User: The target is a TonB C-terminal domain-containing protein from Alphaproteobacteria.

Target sequence: MLHLIAMAAAAVSSASTIQAAPAPALTRVEWVATPTGQDIANVYPPTAVAAGKSGAVLLDCKVATEGSLEACQVEIEDPVGLEFGLAALELAPLFKMAAKAPDGSDVAGRTIRIPIMFQIVTTGD

Starting minibinder: MLEKLGERELENKDARIVAYALRPSKTSYRFEADADLRTKDGSIEILQFYKFLLSKEELSEEEIEELLKEFVENVDRFLKKIKEKLDQ

Predicted structure:
Amino acid sequence: MLHLIAMAAAAVSSASTIQAAPAPALTRVEWVATPTGQDIANVYPPTAVAAGKSGAVLLDCKVATEGSLEACQVEIEDPVGLEFGLAALELAPLFKMAAKAPDGSDVAGRTIRIPIMFQIVTTGD
Amino acid sequence: MLEKLGERELENKDARIVAYALRPSKTSYRFEADADLRTKDGSIEILQFYKFLLSKEELSEEEIEELLKEFVENVDRFLKKIKEKLDQ
Repeated sequence: MLHLIAMAAAAVSSASTIQAAPAPALTRVEWVATPTGQDIANVYPPTAVAAGKSGAVLLDCKVATEGSLEACQVEIEDPVGLEFGLAALELAPLFKMAAKAPDGSDVAGRTIRIPIMFQIVTTGD
Repeated sequence: MLEKLGERELENKDARIVAYALRPSKTSYRFEADADLRTKDGSIEILQFYKFLLSKEELSEEEIEELLKEFVENVDRFLKKIKEKLDQ
């Protein structure tokens, strides 16, 4: 209660810097690097290739100070049992974003959800 | 500065999806989708989907449109899974 007196004496009320609300998750970013088609081919699960199966993964990651992803976790893997989650985690180091989001805020220490799609394309069929 | 090779939209009661086809190199295509997903509490979750395709040959306009159609449909299907998770 020691700060109520200061307001009465100085008529200033902008001392509420105490809250460190967690920054909201990132929704839009500027990517400096993303996986290539070859990177996807290199990590595509062999059992999924053999079964002719596509897949999708939702990653939830933290952003490091240099704009890279860290501490990624597989939030959704569809289908399960074909290792698409592990494949997506192998791609995560290949993503890098600009240090500032389009709104000018810093990206470091925030989180981002990244849906990644794996699809087999057969040409000429 | 990548040029869009095609664009496709899908909207339903839970989501609006806008997808694009890009050719970032002579050996690859990239498909991206921006999705706005309505959650149970009325908030909007914004997601960006990525699909990468290795192709050394240039795809025809018709092939790109077919792949965009498939991509949008797969994004919509996966958004239903995401919505179920978020609505829990």

Model: Every structure and effect described here is computationally predicted, not measured.

User: The first candidate makes binder substitutions V18R and F52N. V18, on strand 2, has no steady target contact; F52, on strand 4, rests on target T36. Does the binder attach better?

Model: No, it is predicted to attach about as before, so the start remains the parent sequence. The pose shifts and N52 meets target G37, perhaps an even trade, while R18 finds no lasting partner.

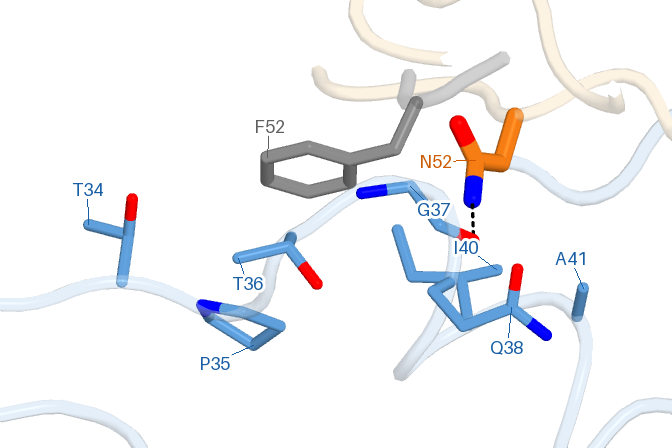
F52N near target T36 and G37, with the old side chain gray, the new orange and the target blue. In every panel, a dashed line is a polar contact in that particular model; the description keeps to bonds found in a majority of the models.

User: Binder Q48, on strand 4, grazes target R28 and P115. Is Q48I neutral for binding?

Model: Yes, it is predicted to be neutral, and is not kept. I48 only brushes P115. The pose shifts and binder E70 loses its hydrogen bond to target Q119, which suggests that bond is dispensable.

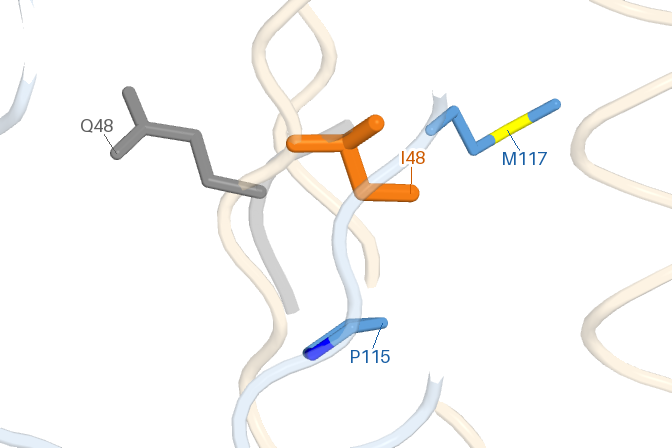
Q48I near target P115 and M117, with the old binder overlaid on the new pose.

User: On the binder's helix, E70 hydrogen-bonds to target Q119, and K85 lies against target E75 and I76. Would E70Y with K85N destabilise the complex?

Model: Yes, the modelled complex is likely destabilised, so both are dropped. Y70 touches Q119 without the hydrogen bond, and the shorter N85 reaches only I76. Either substitution could be responsible.

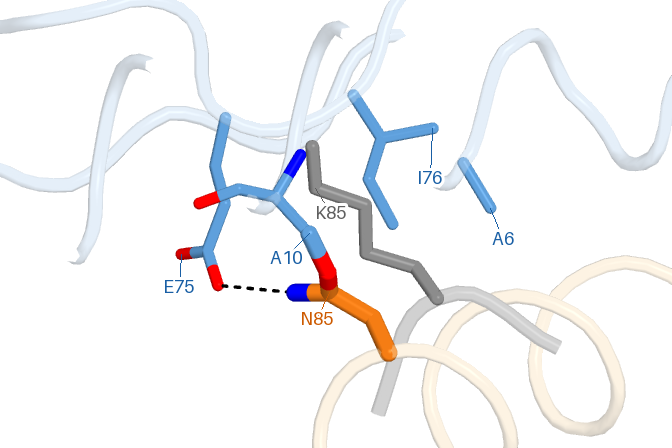
K85N near target E75 and I76.

User: Binder helix residue I82 contacts target L58 and I76, close to where binder K85 meets target E75 and I76. True or false: I82F with K85M changes binding very little.

Model: True, as predicted, and the parent sequence stays. In a shifted pose, F82 touches target L58 and R113, while M85 keeps only I76. Gains elsewhere, including binder F52 against target I116, may offset the losses.

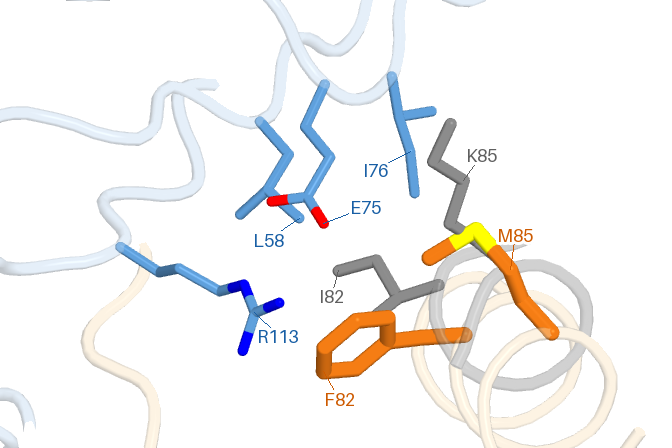
I82F and K85M near target L58, E75, I76 and R113.

User: Binder R30, on strand 3, lacks a steady contact, while Y50, on strand 4, leans on target W31. What would you expect from R30N with Y50E?

Model: Expect roughly unchanged binding; neither is kept. The pose shifts, N30 remains unengaged and E50 just skims target T34. The tyrosine apparently contributes little in the parent's arrangement.

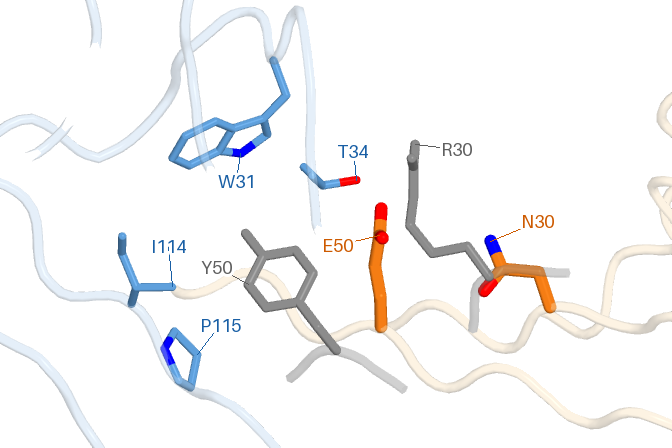
Y50E and R30N, with target W31, T34, I114 and P115.

User: Binder F52 touches target T36, and K81, on the binder's helix, forms a salt bridge with target D78. Does the binder attach better after F52S and K81L?

Model: No, it is predicted to attach less well. The pose shifts, S52 meets target I40, and L81 only grazes target I76 and D78. Losing the charge pair, the aromatic ring or both may explain it.

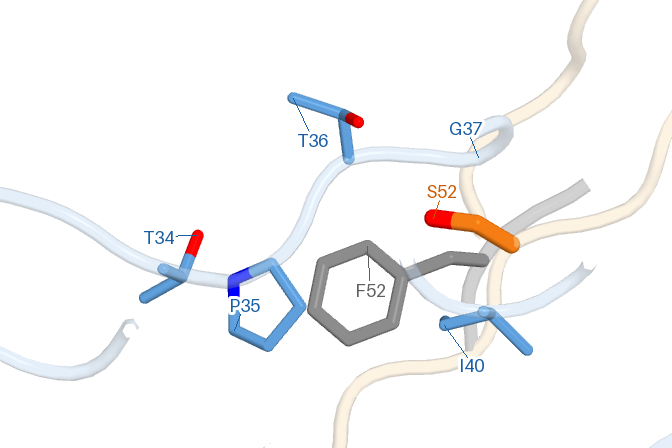
F52S near target T36 and I40.

User: Binder F49, on strand 4, covers target P115 and M117. Is F49A neutral when combined with K81W, which replaces the lysine paired with target D78?

Model: No, the pair is predicted to be detrimental. No reliable pose emerges, so there are no new contacts to explain the result.

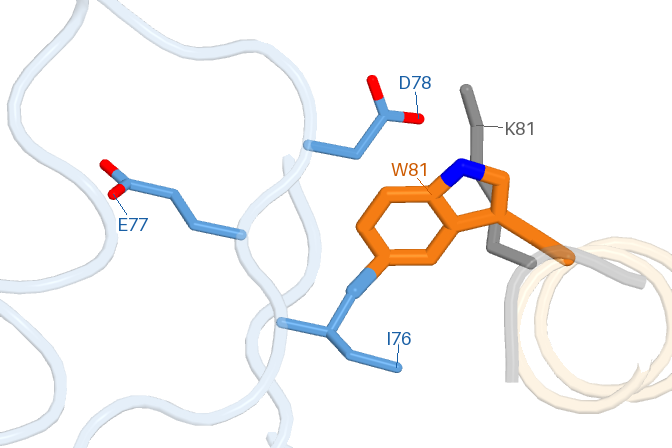
K81W, with target I76, E77 and D78.

User: Binder Y50 contacts target W31, and binder K85 contacts target E75 and I76. Would Y50F with K85F destabilise the complex?

Model: No, the complex is predicted to be greatly stabilised, and this candidate becomes the parent sequence. In a shifted pose, F50 nestles among target W31, T34, F95 and I114, and its backbone hydrogen-bonds to those of target P115 and M117. Shedding the hydroxyl plausibly lets the ring settle into this largely nonpolar patch and the strands pair. F85 retains the E75 and I76 contacts and may share the credit. Binder R30 and Q48 gain hydrogen bonds to target T34 and W31 respectively, although binder K81 loses its salt bridge.

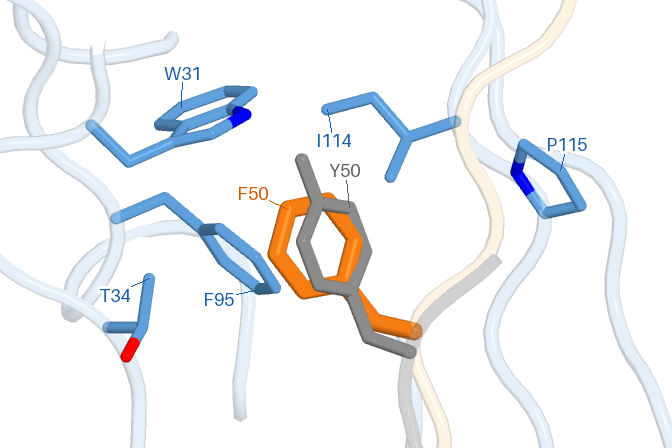
Y50F near target W31, T34, F95 and I114.

User: On binder strand 4, L47 now rests on target P115, and F49 on P115 and M117. True or false: L47H with F49K changes binding very little.

Model: False; predicted binding deteriorates. The binder shifts, H47 moves against target R28, and K49 has no steady partner. Polar side chains probably cover the proline and methionine poorly.

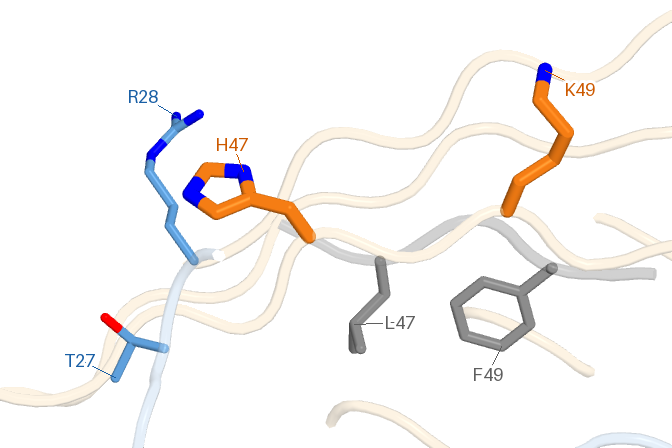
L47H and F49K, with target T27 and R28 and the old binder overlaid on the new pose.

User: Binder helix residue F78 sits among target A56, V57, L58, I76, D78, P115 and M117. What would you expect from F78Y?

Model: Expect weaker binding, likely. Y78 hydrogen-bonds to the backbone of target L58 but loses target D78, P115 and M117. The hydroxyl's bond seemingly fails to repay the lost packing in this mostly hydrophobic pocket.

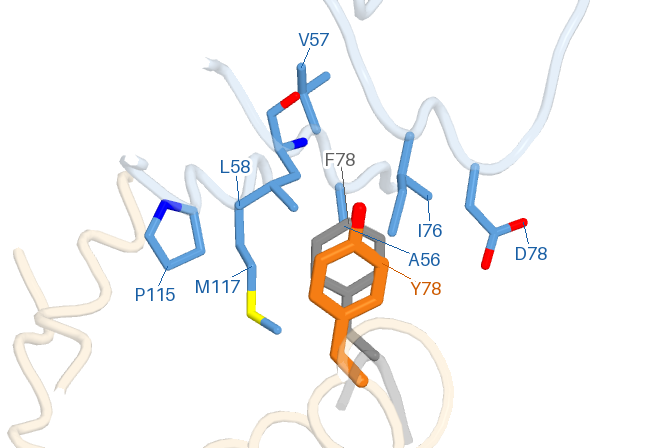
F78Y near target A56, L58, I76 and M117.

User: Does the binder attach better after L47E, which replaces the leucine against target P115?

Model: No, it is predicted to attach far less well. The pose shifts, E47 only brushes target R28 and W31, and binder E45 switches its salt bridge from target R113 to R28. A carboxylate probably suits the nonpolar proline surface poorly, displacing the strand.

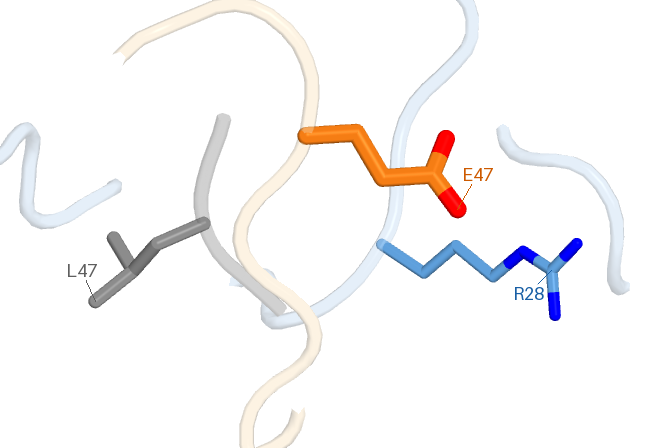
L47E near target R28, with the old binder overlaid on the new pose.

User: Binder L53, on strand 4, touches target V121, and N74, on the helix, touches target M117. Is L53M with N74V neutral?

Model: No, it is predicted to be detrimental, so the parent sequence stays. Both new residues keep the same partners, leaving the decline unexplained.

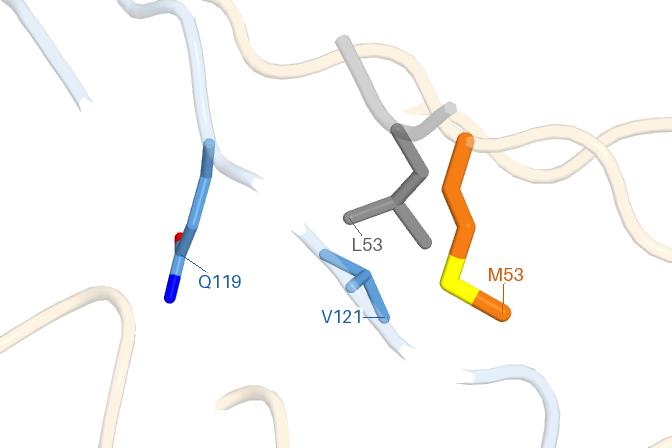
L53M near target Q119 and V121.

User: At those same contacts with target V121 and M117, would L53I with N74D destabilise the complex?

Model: No, the modelled complex is likely stabilised, and both substitutions join the parent sequence. Their partners are unchanged, but binder Q48 gains a hydrogen bond to the backbone of target V29, and binder L54 reaches target I40, while binder E70 loses its bond to target Q119. The strand may seat better, though neither substitution can be credited alone.

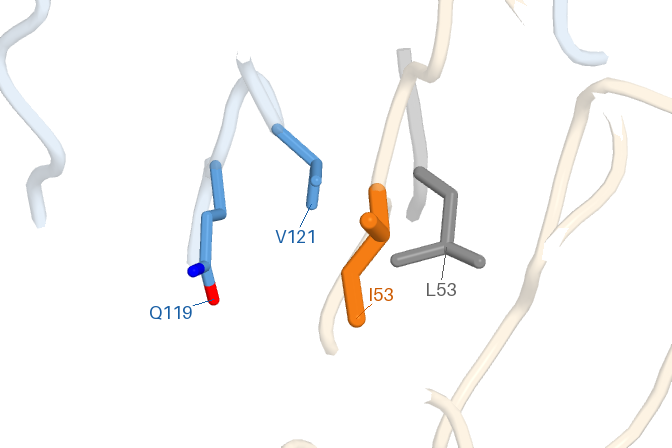
L53I near target Q119 and V121.

User: Binder P24, on strand 2, makes no lasting target contact. True or false: P24M changes binding very little.

Model: False; predicted binding improves, and P24M is carried forward. M24 reaches target T36, although binder V75 loses touch with target M117. The longer, flexible side chain probably adds packing that proline cannot supply.

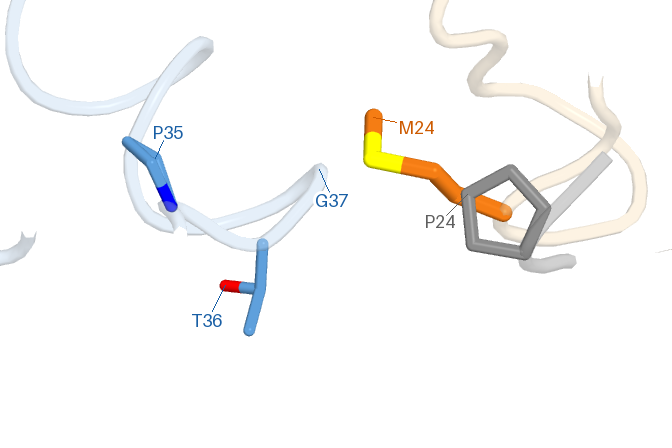
P24M near target P35, T36 and G37.

User: Binder I46, on strand 4, contacts target T27 and R28, while F78 fills the target pocket around L58, I76 and M117. What would you expect from I46K with F78W?

Model: Expect roughly unchanged binding; neither is adopted. K46 keeps T27. W78 trades target L58 and P115 for D78 but holds the rest of the pocket, suggesting that a larger ring can be accommodated.

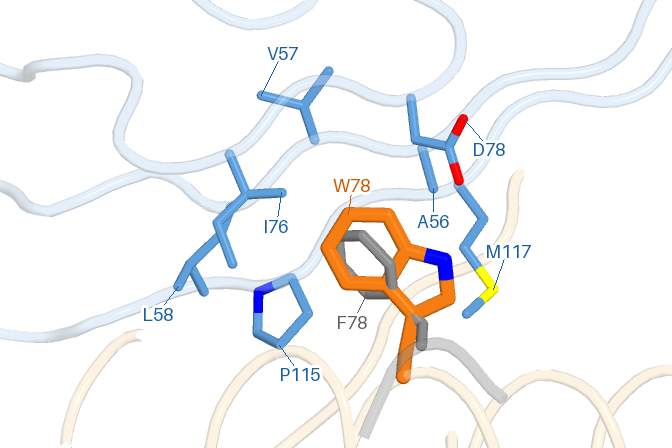
F78W near target A56, I76, D78 and M117.

User: Binder S55, on strand 4, skims target V121. Does the binder attach better after S55W?

Model: No, it is predicted to attach far less well. W55 presses against V121 and polar contacts appear elsewhere, but binder L54 loses target G37. The bulky ring may disturb its neighbour, though the contacts hardly explain so large a drop.

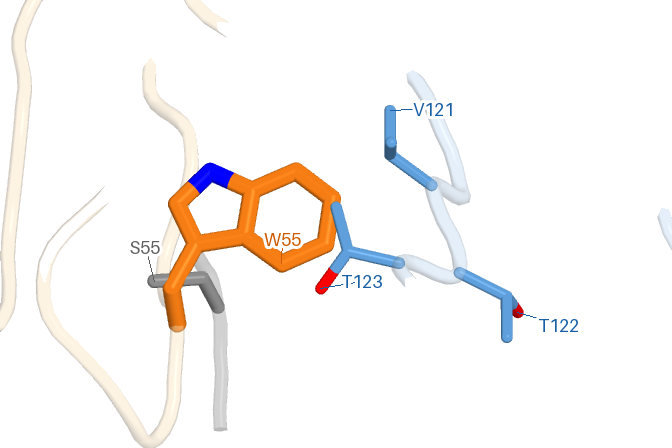
S55W near target V121, T122 and T123, with the old binder overlaid on the new pose.

User: Binder I46 lies against target T27 and R28. Is I46P neutral?

Model: Yes, it is predicted to be neutral, and is not kept. P46 retains T27, and binder Q48 gains a hydrogen bond to target W31. Proline often disrupts strands, so this position seems undemanding.

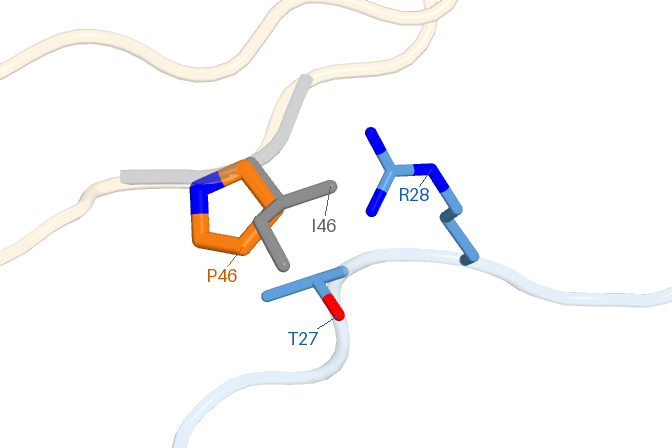
I46P near target T27 and R28.

User: Which candidate is best overall?

Model: The one carrying P24M, Y50F, L53I, N74D and K85F. It is predicted to bind far better than the start, with a confidently modelled interface.

Its sequence: MLEKLGERELENKDARIVAYALRMSKTSYRFEADADLRTKDGSIEILQFFKFILSKEELSEEEIEELLKEFVEDVDRFLKKIKEFLDQ

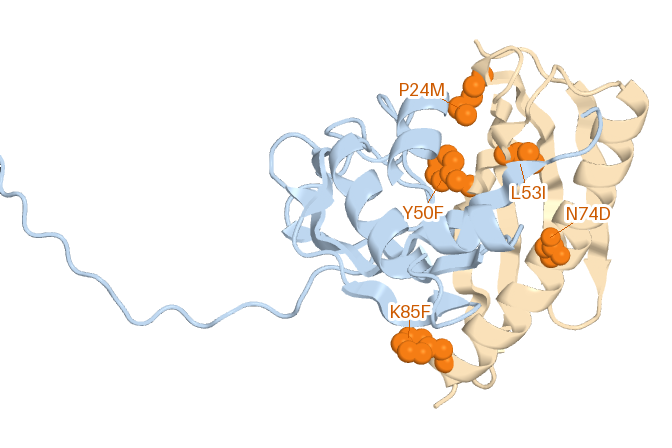
The whole final complex, with the target pale blue, the binder pale orange and side chains that differ from the start as orange spheres.

User: What does this target want from a binder?

Model: The predictions favor a hydrophobic strand paired with the target's P115 to V121 stretch through the backbones of binder F50, F52 and L54. F50 lies against target W31, F95 and I114; F52 against I40, L91, F95 and I116; and L54 against I40, A41 and I120. Nonpolar binder L47 and F49 cover the target's P115 and M117 surface, and a methionine at binder position 24 extends the interface to target T36.

On the binder's helix, they favor an aromatic ring without a hydroxyl at 78, with I82 and F85 against target I76 and K81 beside target D78. Support for binder F50 and F85, and for I53 and D74, comes only from paired substitutions. Binder position 46 appears tolerant. The predictions argue against glutamate at 47, tyrosine at 78 and tryptophan at 55 and, less certainly, against replacing F49 or K81.